# A nanobody against a gamma-butyrobetaine hydroxylase-like domain

A lone tryptophan, contributed by a helix, sits at one end of a binding site otherwise built from strands and loops. The target is a gamma-butyrobetaine hydroxylase-like N-terminal domain-containing protein from Hyphomonadaceae, and the binder is a nanobody. None of these designs has been made or assayed, so structures and outcomes alike are computed.

Target sequence: MSIHVWPVSLAFSKSKRVLTIKYDDDTEYSIPFSQLRLNSPSAEVQGHGSGPKPPPPVIADTLTIEKADRVGRYAVRLHFSDGHSSGLFTWSYLRELGEKHLN

Starting nanobody: DVQLVESGGGLVQPGGSLRLSCAASGRTFSDYSMGWFRQAPGKEREFVVAITSDGGTNDAVSLEGRFTISRDNAKNTVYLQINSLRPEDTAVYYCASSRTKGLLRLTLADGYDYWGQGTLVTVSS

Predicted complex (target, then binder):
């Protein structure tokens, strides 16, 4: 799988509590911080294999993203204010989340 | 009117780190969004990173997370932390301020009202 449209900027809005990803074709998706936390691609959220899915995390209304670390060329690690930082969000996963959430 | 003065530029080796500072004059610094741009010789001014008055950020993906903005409203100062410096980071770095809180607008130079004089960063090979 190849990425045909690349992200050019990551905008973290604290007032709107969304991550906006702008792409080089001028499209953009905005994903609420709560949705990023609920869908974090980590074992804490997704579980392991075919075992029971963990309970959804409890999301405070004040949840923020404190920082983001680049991991390789295709992903970012998001550090949430509740201490969660084990999910690596690929550009393709972020696009997937953005497409689903627009609807 | 707001006056912006950058500092902290200089000569640095590849792989090193550097922190630039931008001191702002004025009583309303905390109301302004701040941004960093850079301009290499013969190139157009390029967006690096921005921070809104309420702490939201926008950063250029192509810079691979090596550039981090922060602000200290008590000191009327914005910072740019540059890590893993490369020769292509050689440029004059400019601080700018804007009344907008629009993070996407802040990626454009014409979204800024006031500009500093710039500070030169040279990364030797």

Numbering is sequential along each chain and follows no antibody scheme. In the starting model, the binder's CDR2 runs alongside a target strand, with backbone hydrogen bonds from T57 to target F12 and from D59 to target L10. Framework residue V61 continues the pairing at target V8 and rests against the tryptophan, W91. CDR3 adds hydrophobic contacts through L103 and L104.

Each step applies changes to the incumbent, the best design so far, and is judged against it. Changed positions always belong to the binder.

## CDR2 and CDR3 along the target strand

Step 1 is D59T/L103N. D59 pairs with the backbone of target L10, and L103 lies against target A11 and S13. The variant is predicted to bind far worse and has no reliable pose. Threonine keeps the backbone groups needed for pairing, while asparagine puts a polar amide on a small packing surface, but either change could be responsible.

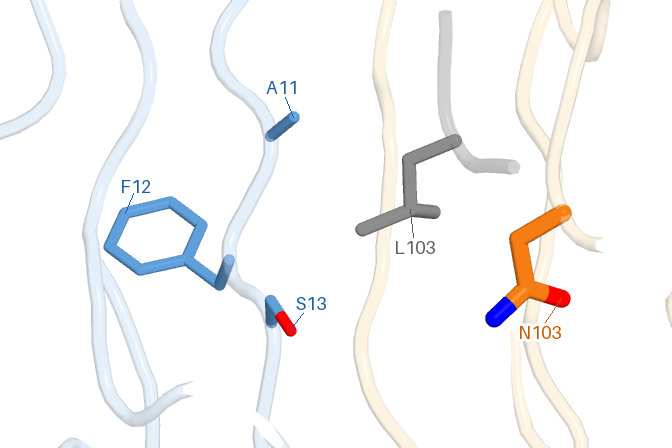
L103N overlaid on the incumbent's pose near target A11, F12 and S13, with the old side chain gray, the new one orange and target residues blue. Throughout, dashed lines are the polar contacts of just the one model drawn; some don't hold up in repeat predictions, and the text doesn't count them.

Step 2 makes T52A/G55D/G56E/N58H. T52 has no lasting target contact, both glycines graze target K14, and G56 also brushes F12. N58 hydrogen-bonds to target S9 and rests on A11. The modelled interface deteriorates sharply, leaving the binder's placement uncertain. Acidic residues might seem suited to a nearby lysine, but this set also removes flexible glycines and puts a ring beside the paired strand.

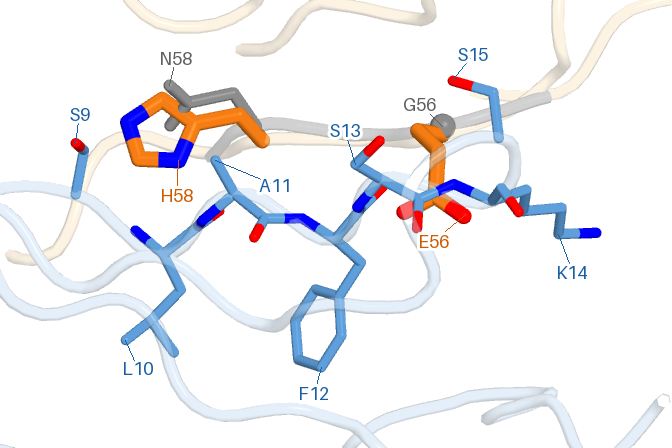
N58H and G56E overlaid on the incumbent's pose along target S9 to S15.

In step 3, G55Y/N58Y replaces the glycine that skims target K14 and the asparagine over S9 and A11. The predicted effect is strongly negative, and no dependable pose emerges. The aromatic rings may be hard to accommodate here, though their effects cannot be separated.

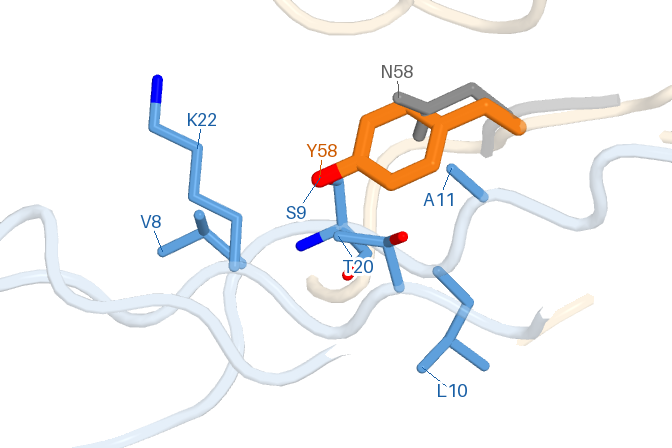
N58Y overlaid on the incumbent's pose near target S9, A11, T20 and K22.

Step 4, N58Q/D110S, lengthens the amide that bonds to target S9 and replaces a CDR3 aspartate with no regular target contact. The pair is predicted to destabilize the complex severely. Without a trustworthy pose, it is unclear whether the longer amide or the lost charge matters.

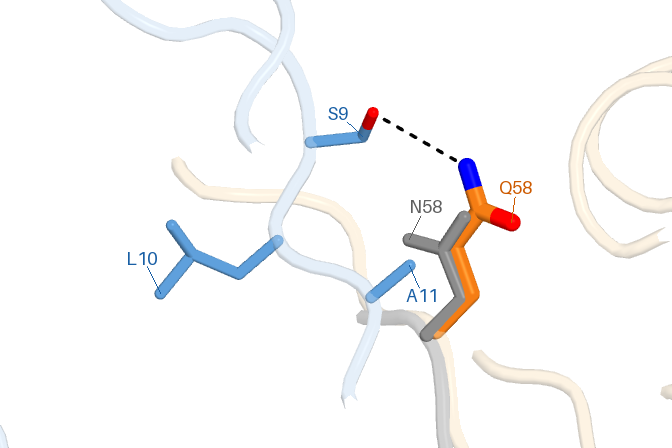
N58Q beside target S9, L10 and A11.

Step 5 combines G56K/N58D/D59W/L104F. The original residues respectively graze target F12 and K14, contact S9 and A11, pair with L10, and lie on T20 and K22. This set is predicted to diminish binding greatly, and the model cannot settle on a pose. So much charge and bulk shift together that no single cause stands out.

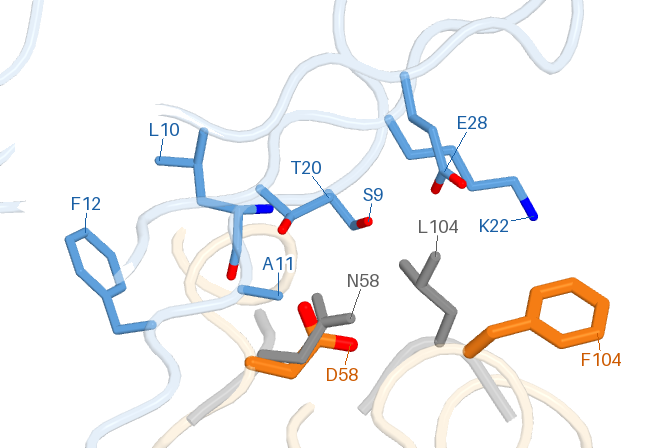
L104F and N58D overlaid on the incumbent's pose near target S9, A11, T20, K22 and E28.

## Side chains facing S9, K14, S15 and T20

Step 6 takes N58Q alone, altering the residue that bonds to target S9 and covers A11. The modelled interface deteriorates badly, with no convincing pose. An extra methylene is therefore enough to upset this design without D110S. In these surroundings, the longer side chain may place its amide less well.

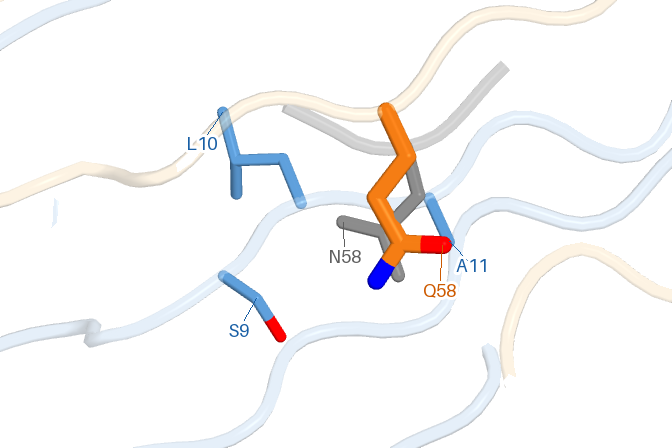
N58Q with target S9, L10 and A11.

Step 7 is G56E, at the glycine lightly touching target F12 and K14. The design is predicted to bind much worse and cannot be placed with confidence. Being near a lysine is evidently not enough to favor glutamate. A long, charged side chain may fit poorly this close to the target backbone.

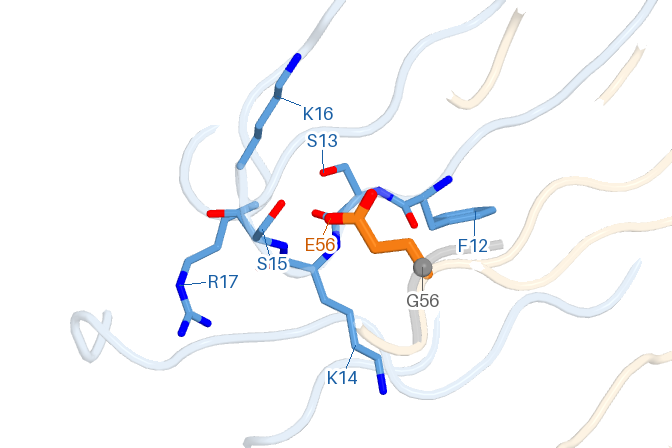
G56E overlaid on the incumbent's pose near target F12, S13, K14 and S15.

In step 8, D54L replaces the aspartate that hydrogen-bonds to target S15. A large negative effect is predicted, and the pose becomes unreliable. Leucine is similar in shape but has no hydrogen-bonding side chain, which suggests that this part of CDR2 benefits from polarity.

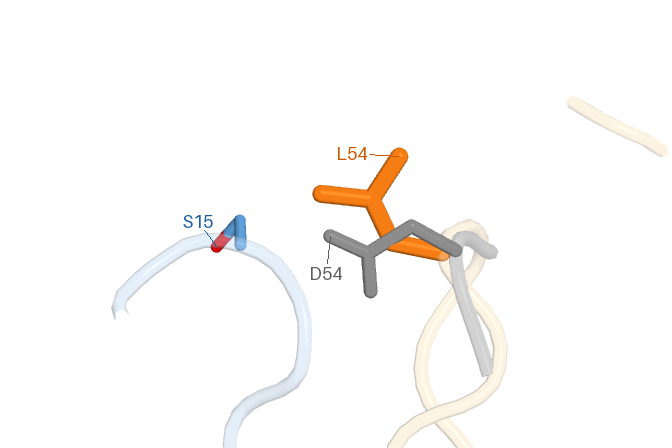
D54L overlaid on the incumbent's pose beside target S15.

Step 9, L104F, enlarges the CDR3 residue resting on target T20 and K22. It is predicted to bind worse, though by less than the preceding variants, and its pose is also uncertain. A flat, rigid ring may sit on this patch less comfortably than branched leucine.

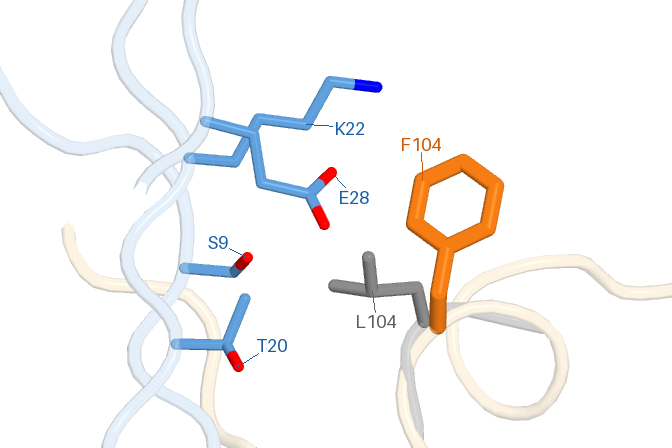
L104F near target S9, T20, K22 and E28.

## The CDR2 turn and its neighbors

Step 10 introduces D54I/G55L, where D54 bonds to target S15 and G55 just reaches K14. The changes are predicted to destabilize the complex greatly, and no clear pose results. As in step 8, a hydrocarbon replaces the carboxylate facing S15, so the same explanation may apply. The leucine's share is unknown.

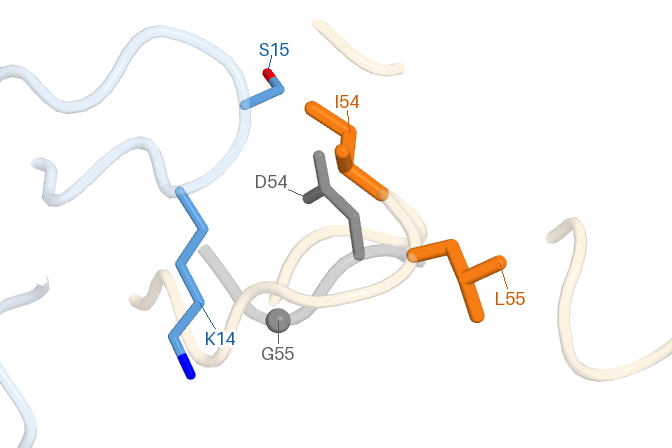
D54I and G55L overlaid on the incumbent's pose near target K14 and S15.

Step 11 rewrites a continuous stretch with G55S/G56W/T57K/N58H. The glycines skim the target around K14, T57 pairs with F12, and N58 meets S9 and A11. Far worse binding is predicted, without a credible pose. Crowding by tryptophan is one possibility, and losing the strand-favoring threonine is another.

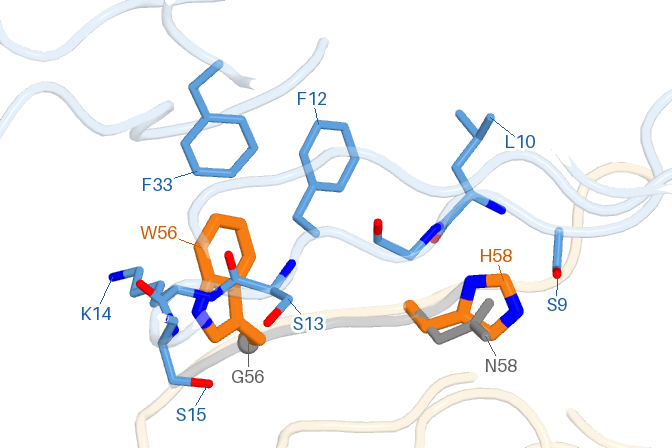
N58H and G56W overlaid on the incumbent's pose near target S9 to S15 and F33.

Step 12 is G56D/N58Q/T107P/L108S. G56 brushes target F12 and K14, N58 contacts S9 and A11, and neither CDR3 residue touches the target consistently. The predicted effect is heavily negative, and the placement is unresolved. N58Q already does comparable harm alone, so little can be learned about the other changes.

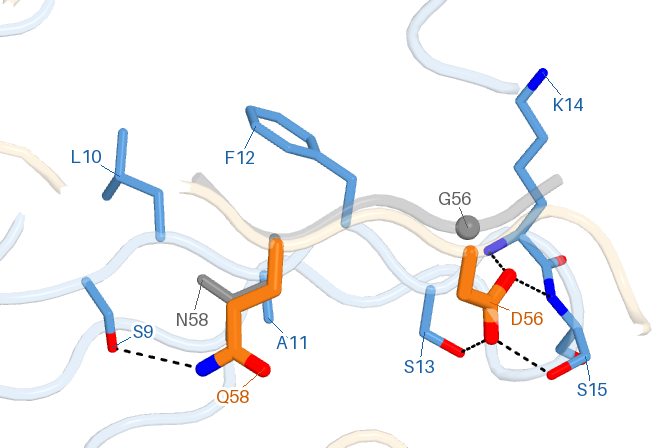
G56D and N58Q along target S9 to S15.

Step 13 makes G55E/G56S, replacing both glycines that graze target K14, of which G56 also skims F12. The modelled interface improves, and this variant becomes the incumbent. S56 lies against target S13 and hydrogen-bonds to the backbone of K14, while D54 gains a bond to the backbone of S15. E55 still only brushes K14, with no salt bridge evident. A short hydroxyl side chain plausibly fits at 56 where glutamate does not, although neither change is tested alone.

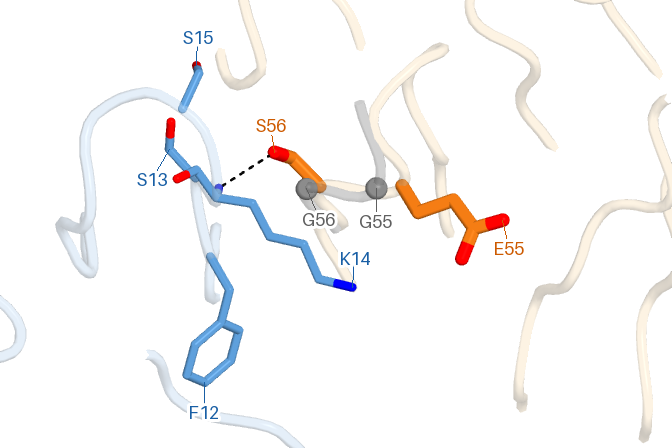
G56S and G55E near target F12, S13, K14 and S15.

## The surface around S9 and K22

Step 14 is T107H, at a CDR3 threonine that now lightly touches target S9. The change is predicted to boost binding and is carried forward. H107 grazes both S9 and K22, but D54 loses its hydrogen bonds to S15. These contacts do not readily explain the gain, though the ring may begin to cover surface that threonine cannot reach.

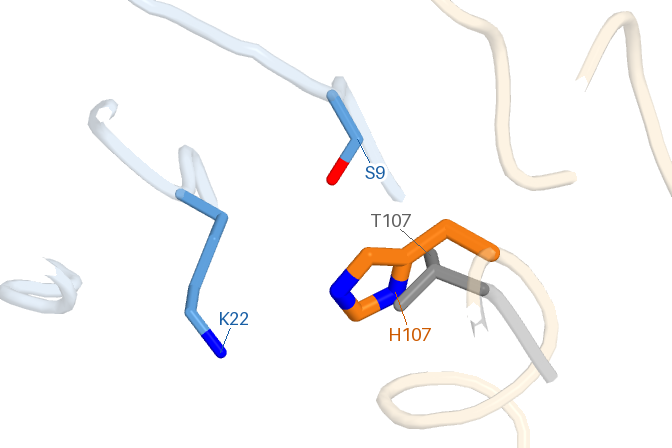
T107H beside target S9 and K22.

Step 15 applies S56E/N58E/H107P/L108S. In this incumbent, S56 rests on target S13 and bonds to the backbone of F12 and K14, while N58 only lies against A11. H107 skims S9 and K22, and L108 has no persistent contact. The set is predicted to diminish binding drastically and yields no reliable pose. Glutamate at 56 echoes step 7, but the second new charge or the proline's constraint on CDR3 could also contribute.

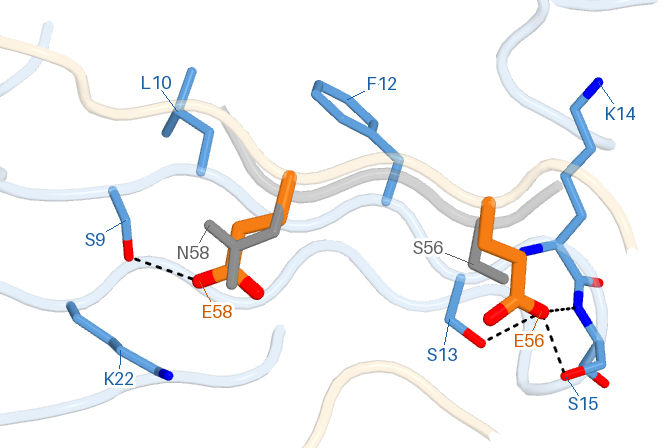
S56E and N58E near target S9, F12, S13, K14 and K22.

Step 16 brings N58Q/G102I/H107Y/D110S. N58 rests on target A11, H107 brushes S9 and K22, and G102 and D110 make no steady contact. Together the changes are predicted to stabilize the complex, giving a new incumbent. Q58 hydrogen-bonds to target S9 and packs against S9 and A11, while Y107 lies on V8, S9 and K22. I102 and S110 remain without regular contacts.

Glutamine at 58 is thus accommodated here despite its large predicted cost in step 6. The altered CDR2 turn or the neighboring tyrosine may help position it, but no single change can be credited with the gain.

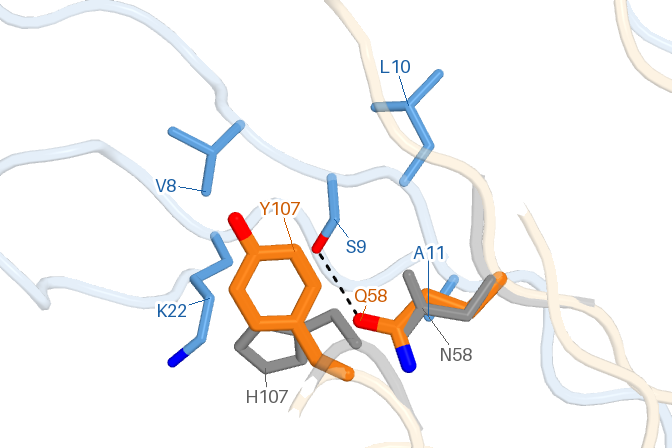
N58Q and H107Y near target V8, S9, A11 and K22.

Step 17, Y107L, replaces the tyrosine covering target V8, S9 and K22. The variant is predicted to bind far worse and lacks a dependable pose, so Y107 stays. Hydrophobicity alone appears insufficient. In this design, the ring's reach and flat face, or its hydroxyl, probably matter.

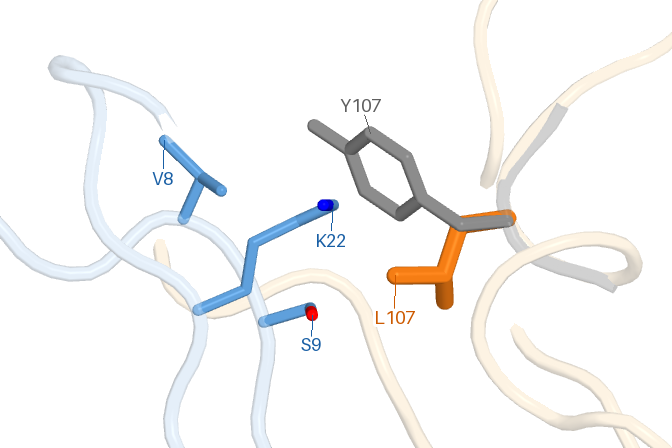
Y107L overlaid on the incumbent's pose near target V8, S9 and K22.

## The assembled interface

The best design is the one from step 16, carrying G55E/G56S/N58Q/G102I/T107Y/D110S relative to the start. It is predicted to bind far better than the starting nanobody, although its modelled interface is only moderately confident.

Final nanobody: DVQLVESGGGLVQPGGSLRLSCAASGRTFSDYSMGWFRQAPGKEREFVVAITSDESTQDAVSLEGRFTISRDNAKNTVYLQINSLRPEDTAVYYCASSRTKILLRLYLASGYDYWGQGTLVTVSS

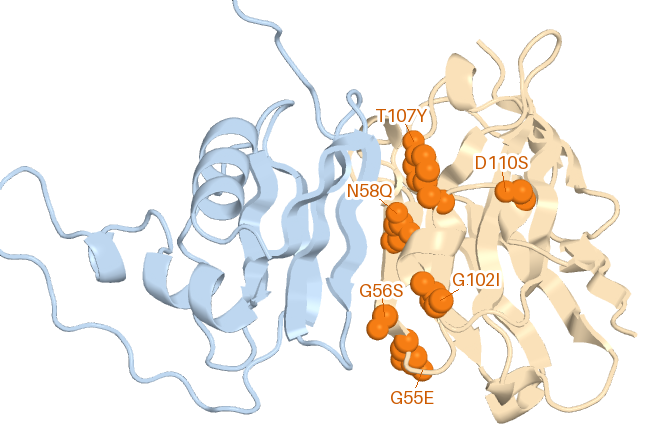
The whole final complex, with the target pale blue, the binder pale orange and side chains that differ from the start shown as orange spheres.

The predictions favor a binder that pairs with the target's strand through the backbones of T57, D59 and V61. V61 also packs against target P7 through L10 and W91, and its backbone bonds to R70. It is never varied, so the case for valine rests on contacts alone.

Toward target S13 to S15, short polar side chains are favored. D54 bonds to S15 again in the final model, and S56 reaches the backbone of K14, with glutamate accepted at 55. Position 58 suits an amide facing target S9 and A11, with asparagine or glutamine preferred according to the surrounding residues. In CDR3, the models favor L103 over target A11 and S13, L104 on T20, and a ring at 107, tyrosine in the best design, across V8, S9 and K22.

The predictions argue against leucine at 54 or 107, glutamate at 56 and phenylalanine at 104. Rings or acids at 58 also appear only in designs predicted to bind much worse, but always alongside other changes, so that warning is less certain.